The target is the EKC/KEOPS complex subunit PCC1 from Debaryomyces hansenii: MTTQTITDEKLSHQVSINIPFESEKQASIACNSLSPDLILRSTELSVSCRSSDRNLICEFSGSSDRVIRVAISSVIDNLKTIIECMDEFDAKEDVIFTEA

The starting antibody Fv, with its heavy (H:) and light (L:) chains each numbered sequentially, is: VH: EVQLLESGGGLVQPGGSLRLSCAASGFTFDDYTMSWVRQAPGKGLEWVSSIFPILTDGYYADSVKGRFTISRDNSKNTLYLQMNSLRAEDTAVYYCARLPGPLGPYLRVNPVWGQGTTVTVSS VL: QAVLTQPASLSASPGASASLTCTLRSGISVGKYHIYWYQQKPGSPPQYLLRYFIEFLKQQGSGVPSRFSGSKDASANAGILLISGLQSEDEADYYCMILHSKEVVFGGGTKLTVL

In silico complex, binder last:
């Protein structure tokens, strides 16, 4: 039995992921697109995301490794959609920007 | 083909109980947030409850907290709503819905609704 | 104070456009939310139309005509559903929805009449 000091004992498993983007603006947009409602706190899982420089940083705390793996998979799946949309938009914007 | 089929509605007296079921097919049920949404006669949509992938606790509207319990059986691809201490204002069509939530592939999900099951709470 | 406010009714002529608003209450910003839209005809369940966050991050529902589109009006703190080229079958109730505080929140709905 392991008790972490003054921390939430039910959420003893912790993972942080760092996802680099091509620019600070892209990282900020990705963070904002995950919506404030993605920030989840419960007795089983805590998920939060923030942007710092060109990085999106997502922090996970969970009651088990299984709960964390599901949460990470969820964030990654939604990020895949965001990145695919960014790539499509940037290709169109690159054409427009080079003309300007 | 994604399909949701509700059952278990009926006529019940105030203070009674009903259990609604929703049989799901055409998608990986375990991975999605599932919800109950109700609509009283002539009224708008009211969210009742959601249950997220992997988590055991459901989330509930204030109007039903303590009386209703959402659950899922992933082995049967079935969503449930246990309704206790029913009141006249619970009279509505109850829809099972695959709606977005904070867990699951919510940005790519196409929300899907069942046909609904009618609950009437009357003396 | 309701989280989402929609006008109760709206009328427009066939072939015209209708702009349906979904206003978020003071203290929450439309820019931070994915706005979902649903159509509901009498006696039928709601049907998903589209979701809008920003122009490059949006989704059209399966089989939903391109004359249905989403946007936002930041100055009004509102999501917008635009239906262009109105047809008689567009007469329906329209609901907006957001995820807020882990809950699903619906607007009160707008009844669109095509005359």
């Amino acid at each position: 039995m392991t008790t972490q000091t003054i921390t939430d004992e039910k959420l003893s498993h912790q993972v942080s992921i760092n996802i680099p983007f091509e620019s600070e603006k892209q990282a900020s947009i990705a963070c904002n697109s995950l919506s404030p409602d993605l920030i989840l706190r419960s007795t089983e899982l805590s998920v939060s995301c923030r942007s710092s420089d060109r990085n999106l940083i997502c922090e996970f705390s969970g009651s088990s490794d299984r709960v964390i793996r599901v949460a990470i998979s969820s964030v990654i799946d939604n990020l895949k959609t965001i990145i695919e949309c960014m790539d499509e938009f940037d290709a169109k914007e690159d054409v427009i920007f080079t003309e300007a | 083909e994604v399909q949701l089929l509700e059952s278990g509605g009926g006529l019940v007296q105030p203070g009674g109980s009903l259990r609604l079921s929703c049989a799901a097919s055409g998608f990986t049920f375990d991975d999605y947030t599932m919800s109950w949404v109700r609509q009283a006669p002539g009224k708008g949509l009211e969210w009742v409850s959601s249950i997220f992938p992997i988590l055991t606790d459901g989330y509930y509207a204030d109007s039903v907290k303590g009386r209703f319990t959402i659950s899922r059986d992933n082995s049967k691809n079935t969503l449930y709503l246990q309704m206790n201490s029913l009141r006249a204002e619970d009279t509505a069509v109850y829809y099972c819905a695959r709606l977005p939530g904070p867990l699951g592939p919510y940005l790519r999900v196409n929300p899907v609704w069942g046909q609904g099951t009618t609950v009437t709470v009357s003396s | 104070q309701a989280v989402l406010t929609q006008p109760a009714s709206l009328s427009a002529s066939p072939g015209a456009s209708a702009s349906l608003t979904c206003t978020l209450r003071s203290g929450i910003s439309v820019g931070k939310y994915h706005i979902y839209w649903y159509q509901q005809k009498p006696g039928s369940p709601p049907q998903y139309l589209l979701r809008y966050f920003i122009e490059f991050l949006k989704q059209q529902g399966s089989g939903v005509p391109s004359r249905f589109s989403g946007s936002k009006d930041a100055s009004a703190n509102a999501g917008i559903l635009l239906i262009s080229g109105l047809q008689s079958e567009d007469e329906a109730d329209y609901y907006c929805m957001i995820l807020h505080s882990k809950e699903v929140v619906f607007g009160g709905g707008t009844k669109l009449t095509v005359l």

All structures and binding effects described here are predicted rather than measured.

## Mutations across three loops

What happens when H:T56H, H:Y106T, H:R108L and L:K102E come together? The original residues hydrogen-bond, respectively, to the target's Glu44, Asn78, Thr81 and Arg41 backbone.

The variant ranks worse than the start, which remains the current lead. H:His56 and L:Glu102 keep the old bonds, but H:Leu108 leaves the target and CDR-H3 loses backbone bonds to Asn78. That loosening may explain the drop.

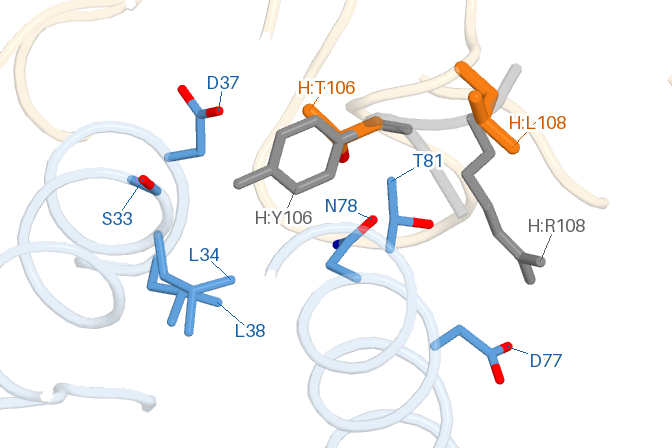
H:Y106T and H:R108L are shown near Asp37, Asn78 and Thr81, with old side chains gray, new ones orange and target residues blue. Each close-up shows one of several predicted models, with close polar atoms joined by dashes; the text counts only contacts that most of the models share.

## Removing one tyrosine, adding another

H:Tyr59 in CDR-H2 grazes the target loop around Arg41, while H:Leu107 in CDR-H3 rests against the target's Asn78, Thr81 and Ile82. What do H:Y59E and H:L107Y do?

The ranking hardly moves, and neither is kept. H:Tyr107 covers the same residues and bonds to the target's Ser33 backbone, but H:Tyr106 loses its bond to Asn78. Gain and loss may cancel.

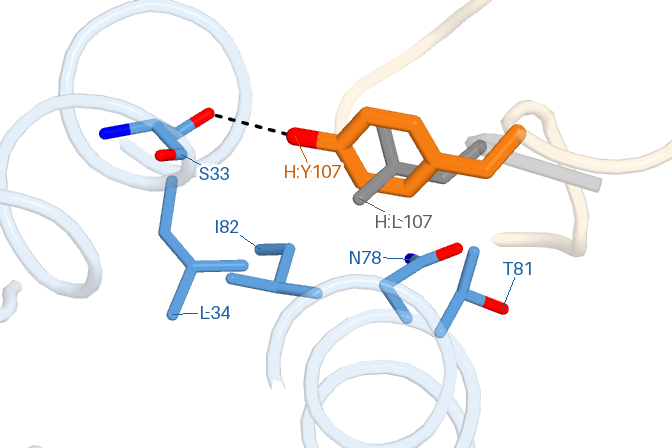
H:L107Y is shown with target residues Ser33, Asn78, Thr81 and Ile82.

## The prolines at H:102 and H:105

How does CDR-H3 respond to H:P102F and H:P105G? The first proline lies against the target's Leu40, and the second only brushes its Asn78.

This pair ranks worse and is dropped. H:Phe102 reaches the target's Leu38, Ile39 and Leu45, but H:Gly104 loses its bond to Asn78 and H:Arg108 lets go of Thr81. Proline restricts the backbone, so the loop may have lost a useful shape.

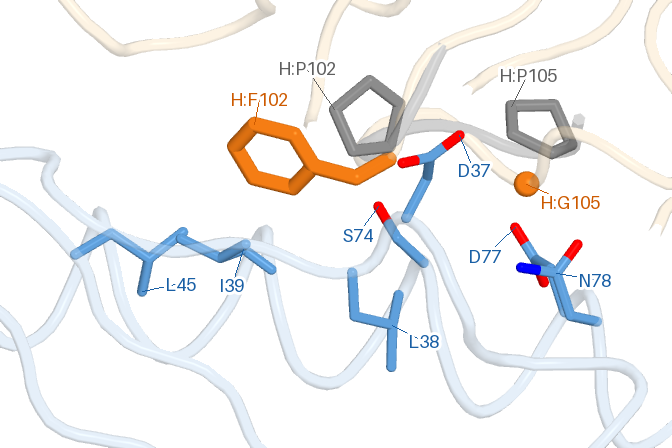
H:P102F and H:P105G appear with target residues Leu38, Ile39, Leu45 and Asn78.

## A positive charge near Glu44

In CDR-H2, H:Ile54 touches the target's Arg66, Val67 and Val70, H:Thr56 bonds to its Glu44, and H:Tyr59 skims its loop. L:His100 has no stable partner. What follows from H:I54H, H:T56R, H:Y59V and L:H100I?

The result is roughly a tie, so the current lead stays. H:Arg56 forms a salt bridge with Glu44, and H:His54 retains Val70 but loses Val67. Pairing charges means stripping water from them, which may offset the bridge.

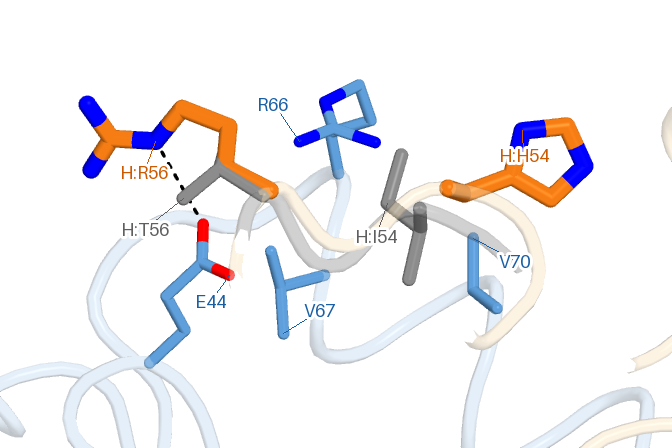
H:I54H and H:T56R are drawn beside target residues Glu44, Arg66, Val67 and Val70.

## A serine and a charge reversal

Where do H:Y106S and L:K102D take the design? H:Tyr106 leans on the target's Asn78, while L:Lys102 in CDR-L3 touches its Leu40 and bonds to the Arg41 backbone.

The variant ranks better and becomes the current lead. L:Asp102 contacts the target's Ile39 and Leu40 and bonds to the backbones of Leu40 and Arg41, while H:Ser106 makes little contact. A short acid plausibly suits backbone NH groups near an arginine, though removing the tyrosine may also contribute.

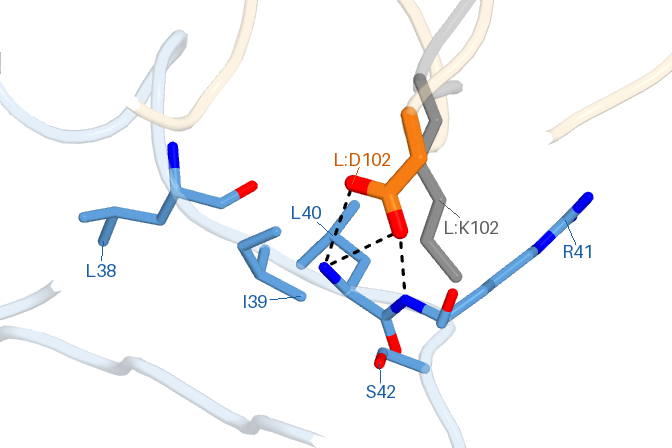
L:K102D is shown against the target loop from Leu38 to Ser42.

## Tryptophan at H:55, leucine at H:108

H:Leu55 now sits against the target's Glu44 and Val67, and H:Arg108 pairs with its Asp77 and touches Thr81. How do H:L55W and H:R108L fare?

They rank far worse and are discarded. H:Trp55 spreads over the target's Ser42, Glu44 and Leu45, and H:Thr56 loses its bonds to Glu44. H:Leu108 still touches Thr81 but cannot form a salt bridge. Either polar loss could account for the fall.

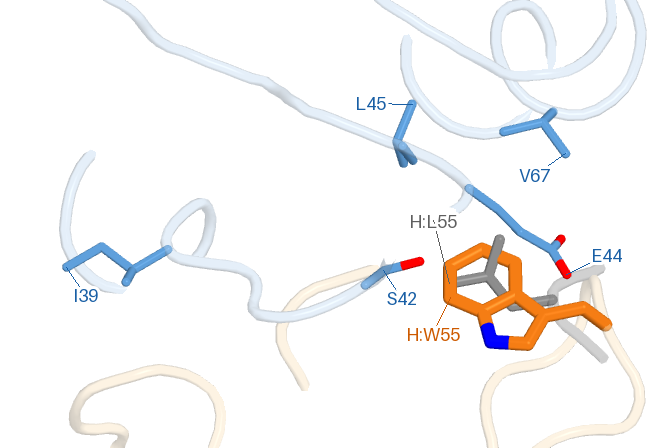
H:L55W appears among target residues Ser42, Glu44, Leu45 and Val67.

## Tyrosine at H:54, asparagine at H:105

What changes with H:I54Y and H:P105N? The isoleucine meets the target helix at Arg66, Val67 and Val70, and the proline just reaches the target's Asp77 and Asn78.

The variant ranks about level, and the current lead holds. H:Tyr54 keeps Arg66 and Val70, while H:Asn105 stays at the margin. Each seems to do much the same job as its predecessor.

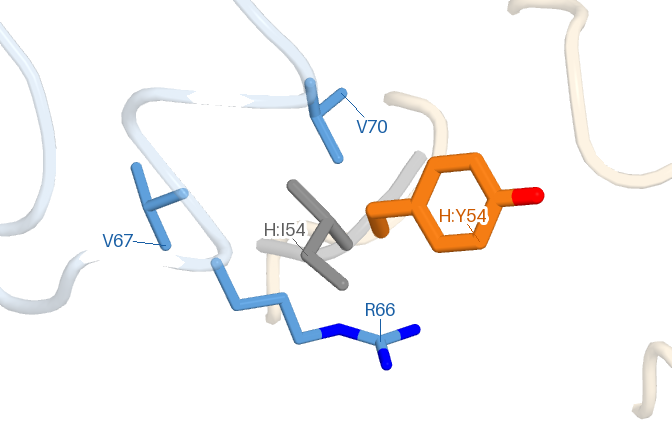
H:I54Y is shown facing target residues Arg66, Val67 and Val70.

## Asparagine at H:102, tryptophan at L:29

In the current lead, H:Pro102 rests on the target's Ile39, and L:Ser29 in CDR-L1 makes no lasting contact. What comes of H:P102N with L:S29W?

A worse ranking follows, and both are dropped. H:Asn102 bonds to the target backbone at Asp37 and Leu38, and L:Trp29 reaches the target's C-terminal tail. These additions do not explain the decline, though losing proline's rigidity might.

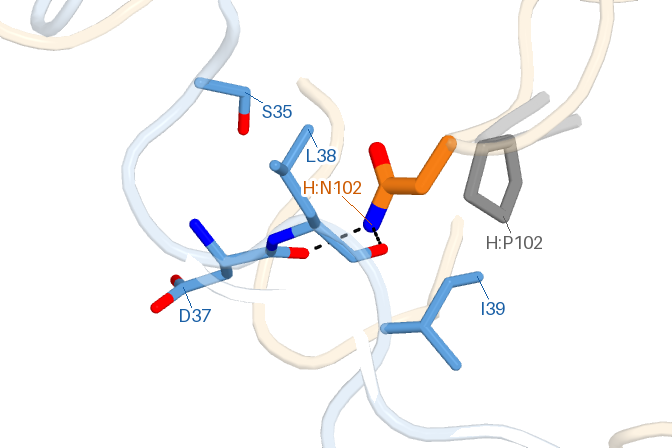
H:P102N is drawn with target residues Asp37, Leu38 and Ile39.

## Methionine at H:55, tyrosine at H:102

What about H:L55M and H:P102Y, which replace the leucine on the target's Glu44 and Val67 and the proline on its Ile39?

This variant also ranks worse and is set aside. H:Met55 trades Val67 for the target's Leu45, and H:Tyr102 contacts its Asp37, Leu38 and Leu40. Phenylalanine, asparagine and tyrosine at H:102 all accompany declines, suggesting that the proline matters, although it is never changed alone.

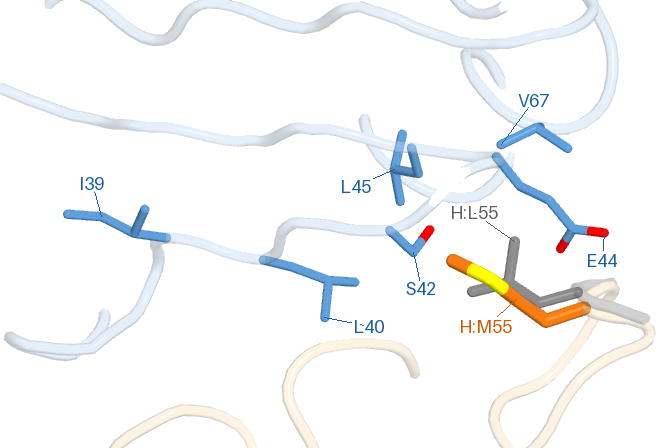
H:L55M appears beside target residues Glu44, Leu45 and Val67.

## Mutations in four loops

H:Phe52 touches the target's Ile39, H:Pro105 grazes its Asp77 and Asn78, L:Ser101 brushes its Leu40, and L:Glu55 has no regular partner. How do H:F52I, H:P105N, L:E55D and L:S101R add up?

They leave the ranking about where it is and are not adopted. The binder shifts on the target, with H:Ile52 meeting Leu40, H:Asn105 meeting Asp77 and the L:Arg101 backbone bonding to Arg41. Lost CDR-H2 contacts may balance these gains.

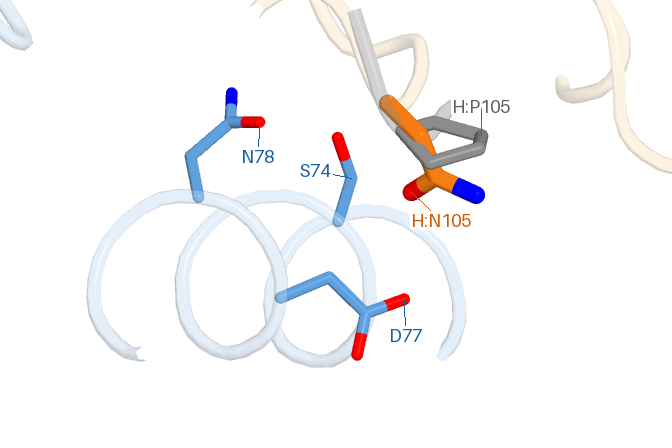
H:P105N is shown near target residues Ser74, Asp77 and Asn78.

## Two hydrophobic positions

What is the effect of H:L107N with L:F56I? H:Leu107 contacts the target's Asn78 and Ile82, and L:Phe56 in CDR-L2 nestles among its Ile29, Cys85, Met86 and Phe89.

The variant ranks much like the current lead, which stays. H:Asn107 lies against the target's Asn78 and Thr81, and L:Ile56 against its Phe89 and Phe97. The contacts do not clearly explain why so much packing can change without cost.

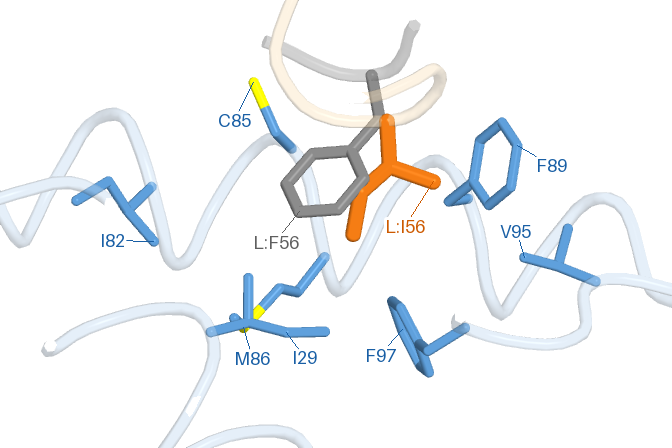
L:F56I is drawn with target residues Ile29, Cys85, Met86, Phe89 and Phe97.

## Position 54 in both chains

Suppose H:I54Y and H:P105N return, joined by L:I54A and L:S101R. H:Ile54 lies on the target's Arg66, Val67 and Val70, while the other residues only graze the target, H:Pro105 at Asp77 and Asn78, L:Ile54 at Thr98 and L:Ser101 at Leu40. Which way does it go?

The combination ranks better, and all four enter the current lead. H:Tyr54 touches Val70 and L:Glu55 gains the target's Phe89, but neither new light-chain residue makes a stable contact. Because the heavy-chain pair alone is neutral, the light-chain mutations probably contribute, though the contacts leave the reason unclear.

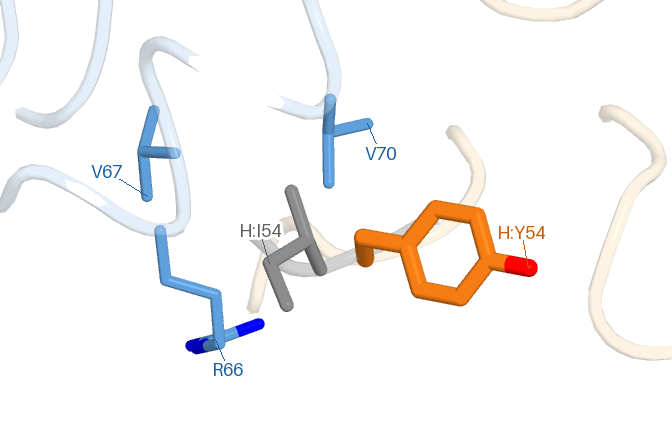
H:I54Y appears next to target residues Arg66, Val67 and Val70.

## A pair of glycines

What if H:N105G and L:D102G remove two side chains? H:Asn105 scarcely reaches the target's Asn78, and L:Asp102 rests against its Leu40.

The ranking is essentially unchanged, and the glycines are not kept. Both hydrogen-bond through their backbones, H:Gly105 to the target's Ser74 and L:Gly102 to its Ile39. Those bonds may compensate for the missing side chains.

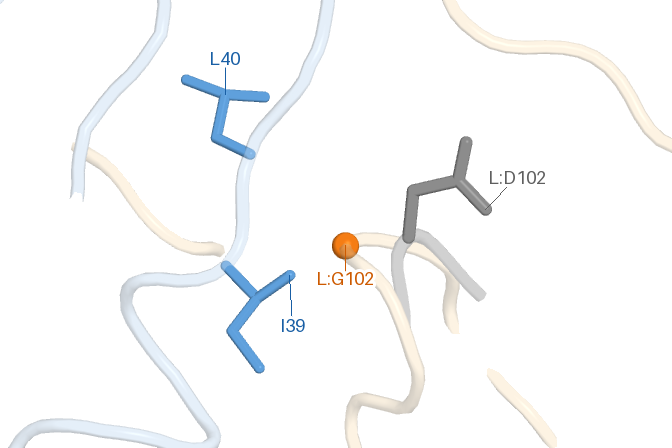
L:D102G is shown with target residues Ile39 and Leu40.

## Asparagine at H:106, tyrosine at L:34

H:Ser106 lightly touches the target's Asn78, and L:His34 in CDR-L1 bonds to its Ser33 backbone. What do the larger side chains of H:S106N and L:H34Y bring?

Together they rank better and become part of the current lead. H:Asn106 hydrogen-bonds to the target's Asp37, while L:Tyr34 keeps the Ser33 bond and lies against the target's Pro36. H:Leu103 also gains a backbone bond with Asp37. The pair probably secures the start of this target loop.

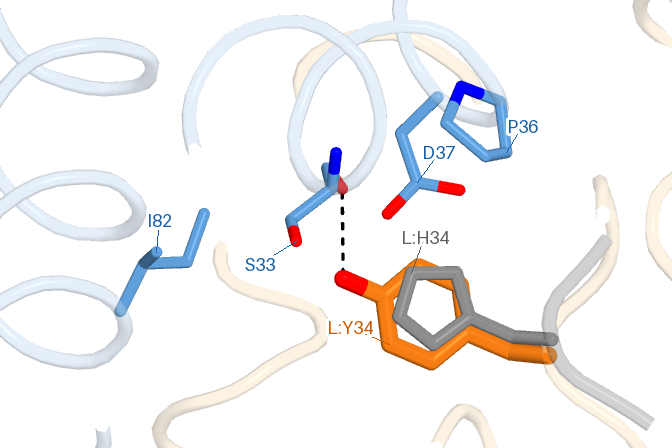
L:H34Y is drawn beside target residues Ser33, Pro36 and Asp37.

## Tyrosine at H:108, histidine at L:34

How does H:R108Y fare alongside the reversion L:Y34H? H:Arg108 lies against the target's Asp77 and bonds to Thr81, while L:Tyr34 engages its Ser33 and Pro36.

The variant ranks worse, so the current lead stands. H:Tyr108 touches the target's Thr81 and Cys85 without the hydrogen bond, and L:His34 gives up Pro36. Either loss may be responsible.

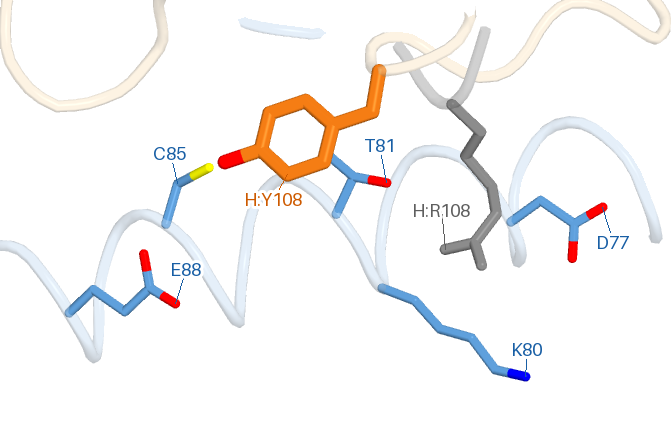
H:R108Y appears with target residues Asp77, Thr81 and Cys85.

## What the predictions favor

The best design ranks far better than the start and has a confidently predicted interface. It carries H:I54Y, H:P105N, H:Y106N, L:H34Y, L:I54A, L:S101R and L:K102D.

Its sequence is: VH: EVQLLESGGGLVQPGGSLRLSCAASGFTFDDYTMSWVRQAPGKGLEWVSSIFPYLTDGYYADSVKGRFTISRDNSKNTLYLQMNSLRAEDTAVYYCARLPGPLGNNLRVNPVWGQGTTVTVSS VL: QAVLTQPASLSASPGASASLTCTLRSGISVGKYYIYWYQQKPGSPPQYLLRYFAEFLKQQGSGVPSRFSGSKDASANAGILLISGLQSEDEADYYCMILHRDEVVFGGGTKLTVL

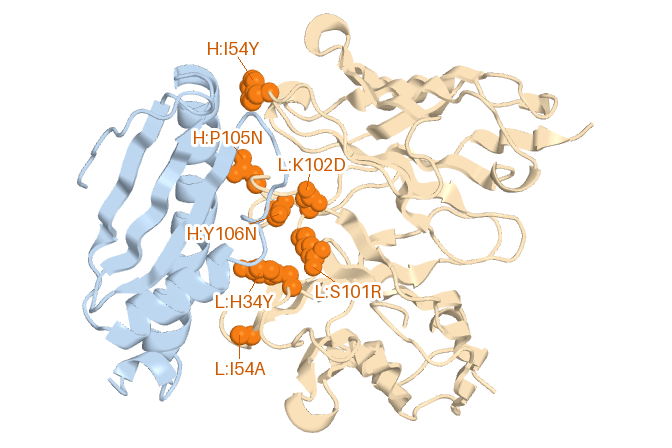
The final complex is shown with the target pale blue, the binder pale orange and the side chains that differ from the start as orange spheres.

Along the target's stretch from Ser33 to Glu44, the predictions favor side chains that hydrogen-bond, often to its backbone. These include L:Tyr34 at Ser33 and Pro36 together with H:Asn106 at Asp37, and a donor such as H:Thr56 at Glu44. L:Asp102 forms a salt bridge with the target's Arg41 in the final model, though glycine is tolerated there.

Hydrophobic residues carry much of the rest. H:Leu103 meets the target's Leu45 and Val47, H:Tyr54 meets Val70, and H:Leu107, L:Phe56 and L:Leu57 cover the helix from Asn78 to Phe89, with some latitude at H:54, H:107 and L:56. The CDR-H3 backbone adds bonds to the target's Ser74 and Asn78.

The predictions also favor keeping a rigid proline at H:102, leucine at H:55, and arginine at H:108 beside the target's Asp77 and Thr81. Aromatic or amide residues at H:102, tryptophan or methionine at H:55 and uncharged replacements at H:108 appear best avoided, although each is tested only alongside other mutations.